User: What is the target, and where does the binder sit on it?

Model: It is a bacterial lipocalin-like domain-containing protein. The binder, a nanobody, covers a short helix and nearby loop and strand residues. Every structure and binding effect described here comes from computation, not measurement.

User: Here is the target: MNQASIQGSWTHSFEEDQGDVQVYRPTHSFAFPPARGRDTLEFGEGGELIKQVPGPDDRPRSLRGNWTALGMNRFRLEGTMDAPGQVIEVVEQTTSVLKIRKI

And the starting nanobody: QVQLQESGGGLVQPGGSLRLSCAASGFTFSDYEMYWVRQAPEKGLEWVSTILEFTGSTYYKDSVKGRFTVSRDNAKNTLYLQMNSLKPEDAAQYYCAARVFRGGVWFYYRGQGTQVTVSS

Backbone model:
């Protein structure tokens, strides 16, 4: 009786963002268009969260934090966001897409 | 304040041409790569083209290669999209977009768009 799991590596497909919904695609299987500055969210099985953000020189920077399931498709992300304790809502998730909204 | 303003959309017949423009302000235009994205009715946004800030290298969605040409004029802070051999499936709202790095964070900006309609 598992809800959809957000575990895995997801890279921002900012071209598909609409309104307050951000679109992520699987880092290793999606054919991303060329672009600089794509951030990646890695949701680890132990609640570890890694955000990778390329700088303007394309060097990756990693931020380490945690994620916690809150139920009702909501998750708290800590240590990797500008806002402390940022909550996200998963609007859609399949094997090929993760759409989230900050709340 | 970053602003992106698209223009040049309109109605054309299949096989026709349009040239879109995007006036940019509020950031150092020449420092950043620029994008065209589009949204057809009842569909999601999709990437069309990228042009790099340094080399001027261009990249295109496969379905528009050979028909569309992205260019930029850094002196005028203006991005262009020349669209030739237009097809009905190219009909969409076209958006100019930029990724701007400041304060350690990448920001994404997209304009209000200009409508391209292709009808026979």
């Amino acid at each position: 009786m598992n809800q959809a799991s957000i575990q895995g590596s997801w890279t921002h497909s900012f071209e598909e963002d609409q309104g307050d919904v951000q679109v992520y695609r699987p880092t290793h299987s999606f054919a991303f268009p060329p672009a600089r500055g794509r951030d990646t969210l890695e949701f680890g099985e132990g609640g570890e969260l890694i955000k990778q953000v390329p700088g303007p020189d394309d060097r990756p920077r990693s931020l380490r934090g945690n994620w916690t399931a809150l139920g009702m498709n909501r998750f708290r992300l800590e240590g990797t966001m500008d806002a402390p304790g940022q909550v996200i809502e998963v609007v859609e998730q399949t094997t090929s897409v993760l759409k989230i909204r900050k709340i | 304040q970053v602003q992106l303003q698209e223009s040049g959309g309109g109605l054309v017949q299949p096989g026709g041409s349009l040239r879109l423009s995007c006036a940019a302000s509020g950031f150092t235009f020449s420092d950043y790569e620029m994008y065209w994205v589009r949204q057809a009715p009842e569909k999601g946004l999709e990437w069309v083209s990228t042009i790099l800030e340094f080399t001027g290298s261009t990249y295109y969605k496969d379905s528009v290669k050979g028909r569309f040409t992205v260019s930029r004029d850094n002196a005028k802070n203006t991005l262009y999209l020349q669209m030739n051999s237009l097809k009905p499936e190219d009909a969409a709202q076209y958006y100019c977009a930029a990724r701007v790095f400041r304060g350690g964070v990448w920001f994404y900006y997209r304009g209000q768009g200009t409508q391209v309609t292709v009808s026979s």

What happens with Tyr35Arg and Arg99Tyr in the binder, numbering each chain sequentially rather than by an antibody scheme?

Model: Tyr35 in CDR1 rests against target Phe14 and Ala35, while Arg99 in CDR3 touches Phe14 and hydrogen-bonds to the target's Gly37 backbone. Predicted affinity falls sharply, and no reliable binding arrangement emerges. Either substitution could disturb the fit around Phe14.

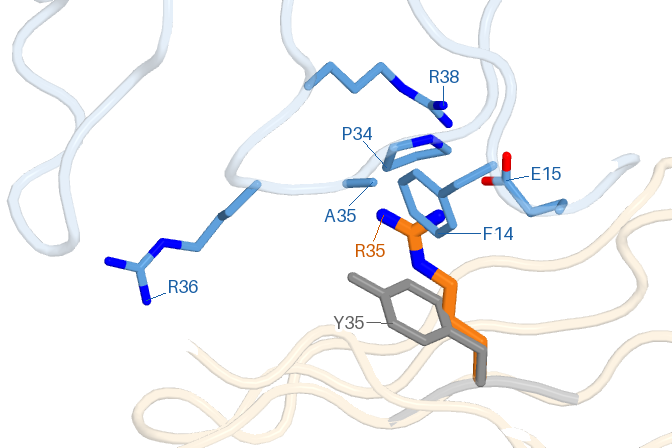
Tyr35Arg is overlaid on the earlier pose near target Phe14 and Ala35, with the old side chain gray, the new orange and the target blue. Dashes in these pictures mark polar contacts in a single prediction; only those that persist from model to model count as bonds in the text.

User: What about Phe101Ile with Trp106Glu?

Model: In CDR3, Phe101 touches target Pro56, and Trp106 lies against target Arg36 and Gly37 and hydrogen-bonds to the Pro54 backbone. Predicted affinity is about level, so the start stays. Ile101 meets target Pro54, while Glu106 touches target Phe14 and hydrogen-bonds to His12. These gains may offset the lost contacts and Glu106's closeness to negative target Asp39.

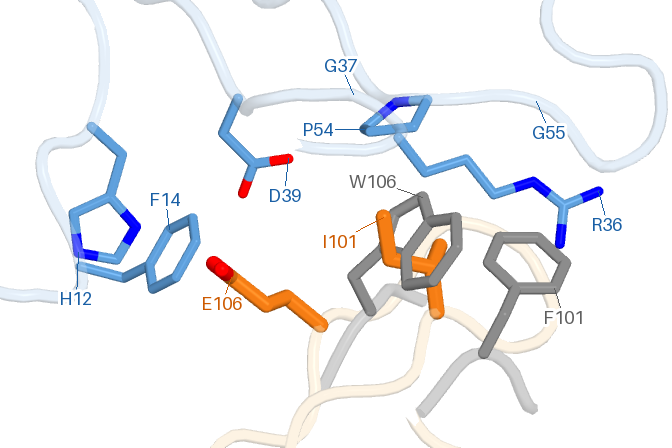
Phe101Ile and Trp106Glu appear with target His12, Phe14, Asp39 and Pro54.

User: And Val105Ile?

Model: Val105 in CDR3 has no consistent contact with the target. Predicted affinity is essentially unchanged, and the substitution is not kept. Isoleucine finds no partner either, which probably explains why.

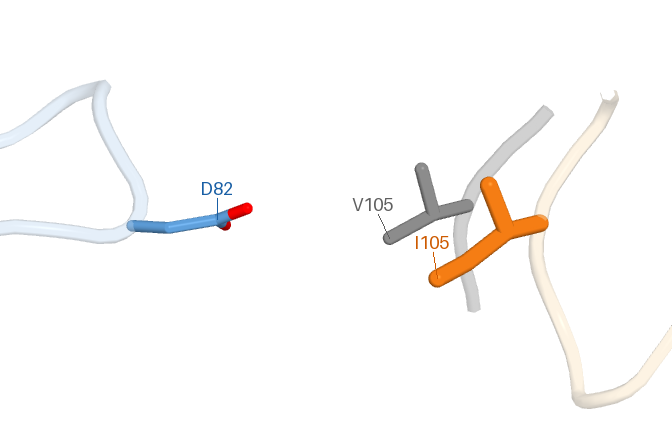
Val105Ile is shown with target Asp82.

User: What does Thr50Leu do?

Model: Thr50 in CDR2 just grazes target Pro34. There is a large fall in predicted affinity, with no dependable pose. Leucine may be too big for the space.

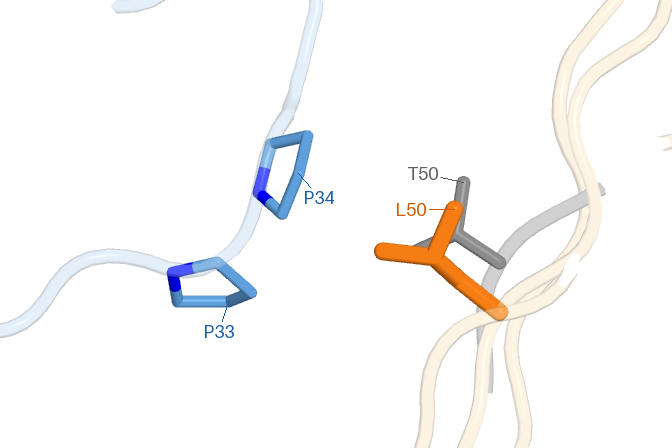
Thr50Leu appears beside target Pro33 and Pro34.

User: How about Arg99Asn with Val105Glu?

Model: Arg99 contacts target Phe14 and the Gly37 backbone, whereas Val105 has no regular partner. Predicted affinity rises, making this the best design so far, and both substitutions carry forward. Asn99 still touches Phe14 and hydrogen-bonds to the target's Arg36 backbone. Glu105 sits near target Asp82, a like charge, so the compact asparagine seems the likelier contributor, though neither substitution is tested alone.

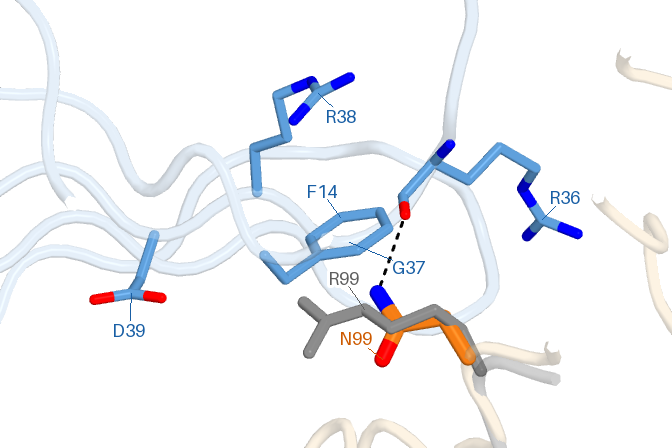
Arg99Asn is shown with target Phe14, Arg36 and Gly37.

User: What does Tyr108Leu do to that design?

Model: Tyr108 in CDR3 leans on target Phe14. Predicted affinity falls steeply, and the nanobody cannot be placed with confidence. Leucine is hydrophobic but may match Phe14 less well than a flat ring does.

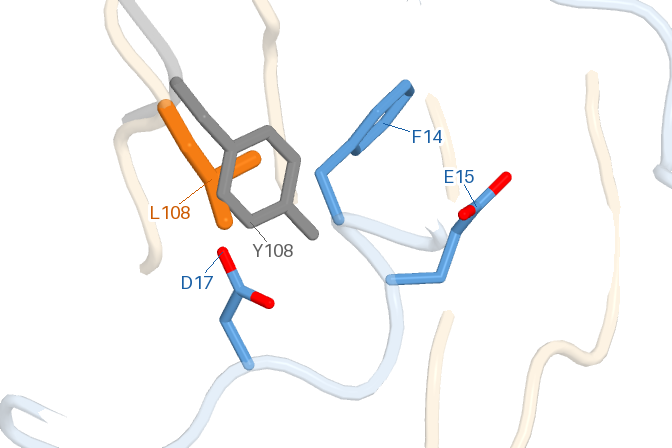
Tyr108Leu appears with target Phe14, Glu15 and Asp17.

User: And Glu105Thr with Tyr108Asp?

Model: Glu105 lies near target Asp82, and Tyr108 against target Phe14. Predicted affinity falls far below that of the best design so far, leaving no trustworthy contacts. Trading a ring for a negative charge near target Glu15 and Asp17 is a plausible cause, but Thr105 may contribute.

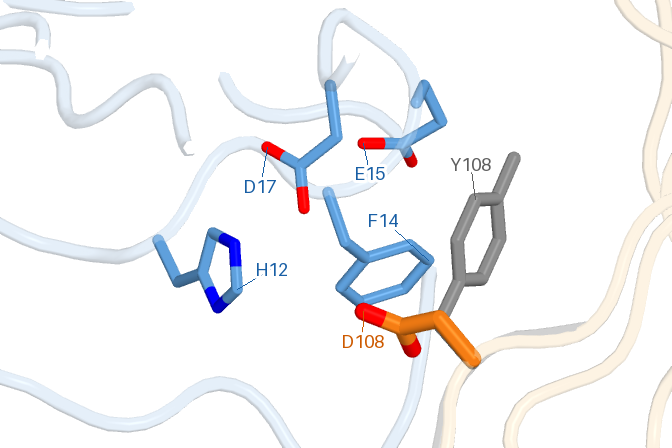
Tyr108Asp is overlaid on the earlier pose near target Phe14, Glu15 and Asp17.

User: What about Tyr35Met with Asn99Phe?

Model: Both old residues touch target Phe14; Tyr35 also meets target Ala35, and Asn99 bonds to the Arg36 backbone. The pair brings a large fall in predicted affinity and no settled pose. Phenylalanine's side chain cannot hydrogen-bond and may crowd the loop, though its effect cannot be separated from methionine's.

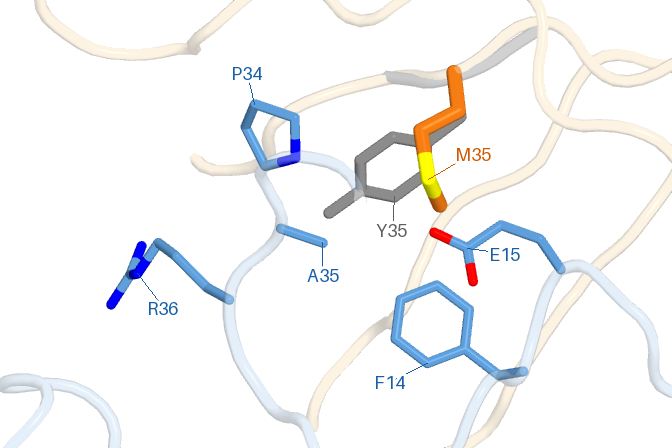
Tyr35Met is overlaid on the earlier pose beside target Phe14 and Ala35.

User: And Asn99Phe with Tyr108Asn?

Model: Asn99 and Tyr108 both contact target Phe14, with Asn99 also holding the Arg36 backbone. Predicted affinity falls heavily, and the binding geometry is uncertain. Two partners of Phe14 change together, so either or both could be responsible.

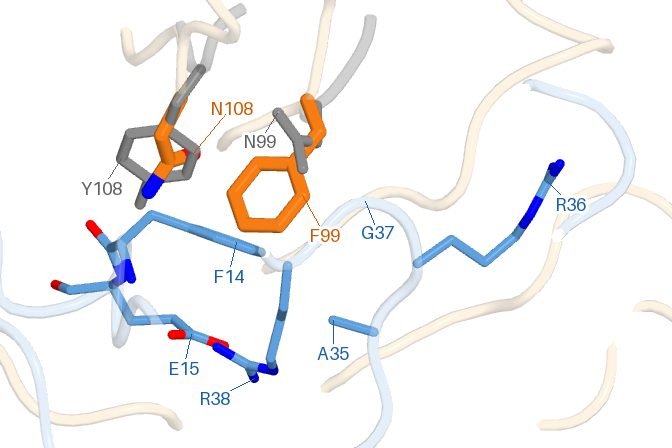
Asn99Phe and Tyr108Asn are overlaid on the earlier pose around target Phe14 and Arg36.

User: How does a design with Tyr59Ile and Glu105Asp fare?

Model: Tyr59 in CDR2 rests on target Pro34, and Glu105 neighbours target Asp82. Predicted affinity falls. The new residues keep those neighbours, but binder Trp47 loses its contact with Pro34, and binder Thr50 loses the hydrogen bond it makes to that backbone in the best design so far. A looser fit around the proline may be the cost, though neither substitution is isolated.

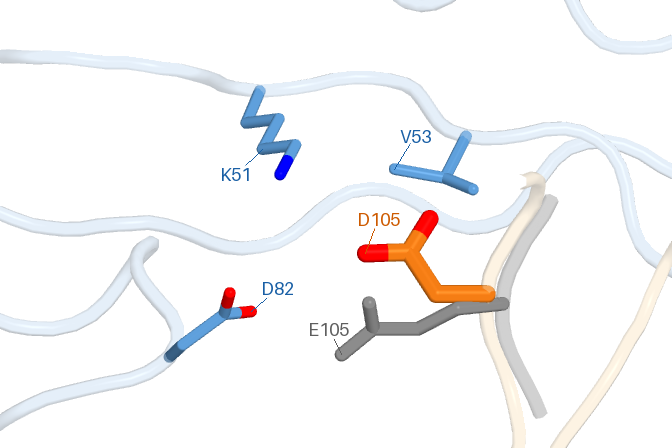
Glu105Asp is shown with target Lys51, Val53 and Asp82.

User: What about Tyr108Phe?

Model: Tyr108 sits against target Phe14. Without its hydroxyl, predicted affinity falls. Phe108 still touches Phe14 and adds target Glu15, so the contacts do not explain the loss. A polar tip may suit this acidic neighbourhood better.

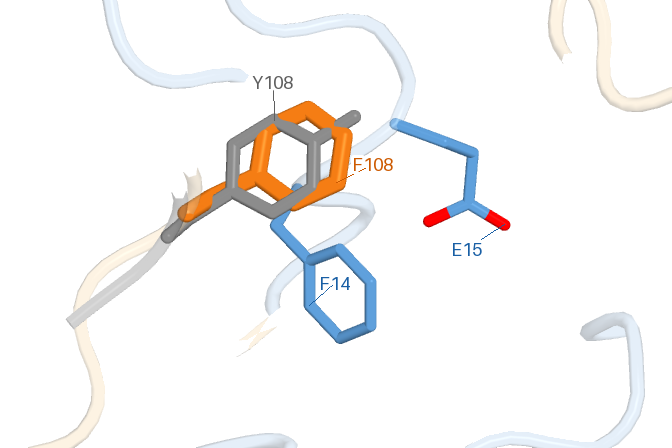
Tyr108Phe appears beside target Phe14 and Glu15.

User: And Thr50Phe?

Model: Thr50 hydrogen-bonds to the backbone of target Pro34. Predicted affinity falls sharply, with no convincing pose. As with leucine, the likely trouble is a bulky, nonpolar group where a small, polar one fits.

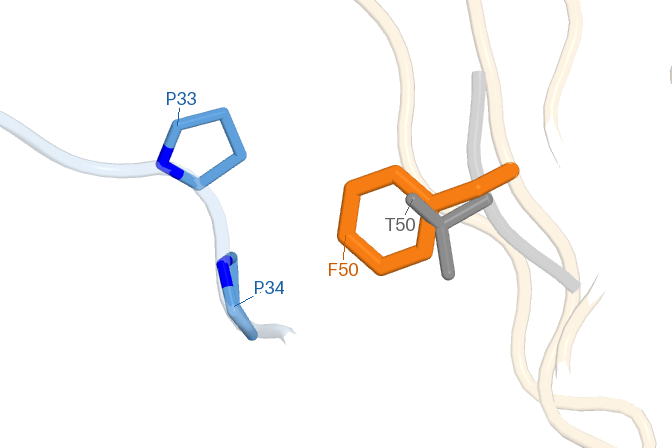
Thr50Phe is shown with target Pro33 and Pro34.

User: What does Tyr35Val do?

Model: Tyr35 lies against target Phe14 and Ala35. Predicted affinity rises, and this becomes the best design so far. Val35 only brushes target Glu15, which binder Tyr108 now also contacts. Binder Trp47 and Thr50 let go of target Pro34, and binder Phe101 of target Gly55. The contacts alone do not explain the gain, but a smaller residue may let the target helix settle more comfortably.

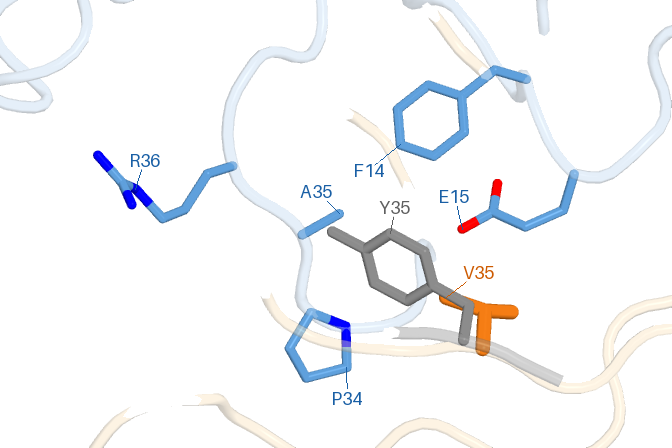
Tyr35Val appears with target Phe14, Glu15 and Ala35.

User: How about Asp31Trp with Trp106Gln?

Model: Asp31 in CDR1 scarcely reaches target Arg36, while Trp106 covers Arg36 and Gly37 and bonds to the Pro54 backbone. The fall in predicted affinity is large, and no reliable complex emerges. Added bulk at 31 or the lost ring at 106 could matter, but the design with Glu106 shows that losing this tryptophan is not always costly.

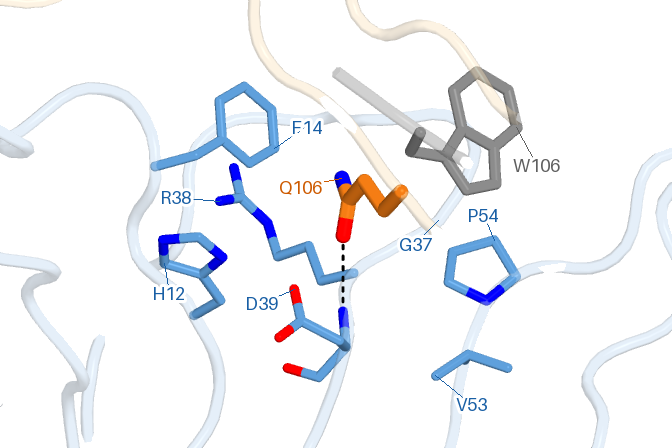
Trp106Gln is shown with target Phe14, Gly37 and Pro54.

User: And Glu33Ala?

Model: Glu33 in CDR1 touches target Arg36 and hydrogen-bonds to its backbone. Predicted affinity rises, so Ala33 joins the best design so far. Alanine makes no lasting contact, leaving the gain without an obvious source. Perhaps partly burying glutamate's charge costs more than its hydrogen bond returns.

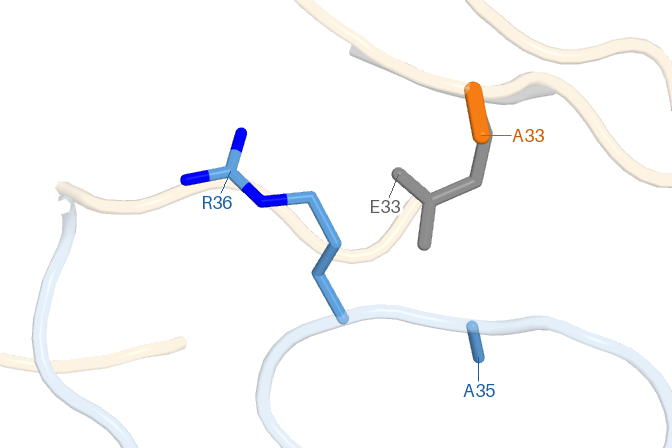
Glu33Ala appears beside target Ala35 and Arg36.

User: What about Tyr108Asn alone?

Model: Tyr108 now contacts target Phe14 and Glu15. Predicted affinity falls, so tyrosine stays. Asn108 keeps Phe14 but loses Glu15, suggesting that it covers too little of the helix.

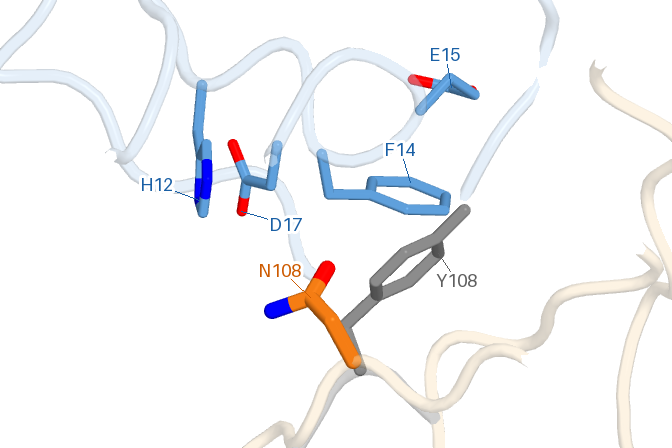
Tyr108Asn is shown with target Phe14, Glu15 and Asp17.

User: Which design is best overall?

Model: The one carrying Glu33Ala, Tyr35Val, Arg99Asn and Val105Glu, whose predicted affinity is far above the start's and whose interface is modelled confidently: QVQLQESGGGLVQPGGSLRLSCAASGFTFSDYAMVWVRQAPEKGLEWVSTILEFTGSTYYKDSVKGRFTVSRDNAKNTLYLQMNSLKPEDAAQYYCAANVFRGGEWFYYRGQGTQVTVSS

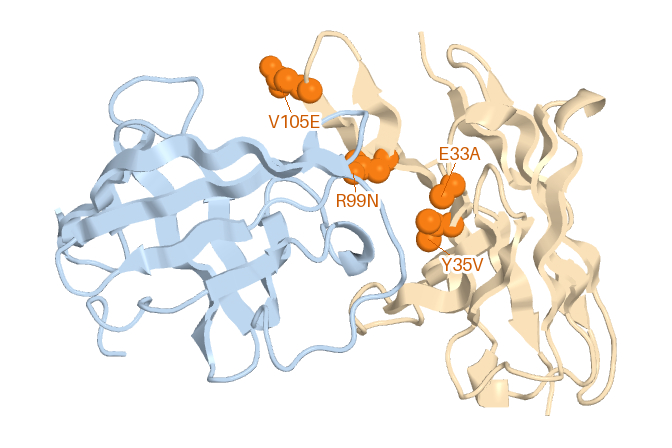
The whole complex shows the target in pale blue and the binder in pale orange, with side chains that differ from the start as orange spheres.

User: What does this target want from a binder?

Model: The predictions favor tyrosine at binder position 108, with both ring and hydroxyl, against target Phe14 and Glu15. They favor small side chains at 33, 35 and 50, namely alanine, valine and threonine. Compact, polar Asn99 links target Phe14 and the Arg36 backbone, although its benefit is seen only together with Glu105.

On the target's loop and strand residues, binder Tyr59, Phe101 and Trp106 lay rings against Pro34, Pro56 and Arg36 respectively, and binder Glu53 forms a salt bridge with Arg36. Framework Val37, Leu45 and Trp47 supply nonpolar surface to the target's Glu15 to Gln18 stretch, where binder Gln39 and Arg110 add hydrogen bonds. Glu53 and these framework residues are never varied, so their importance is inferred from contacts alone.

The predictions argue against bulk at 50 and against replacing Tyr108. Aromatic residues at 99 also look unfavorable, though that evidence comes only from paired substitutions.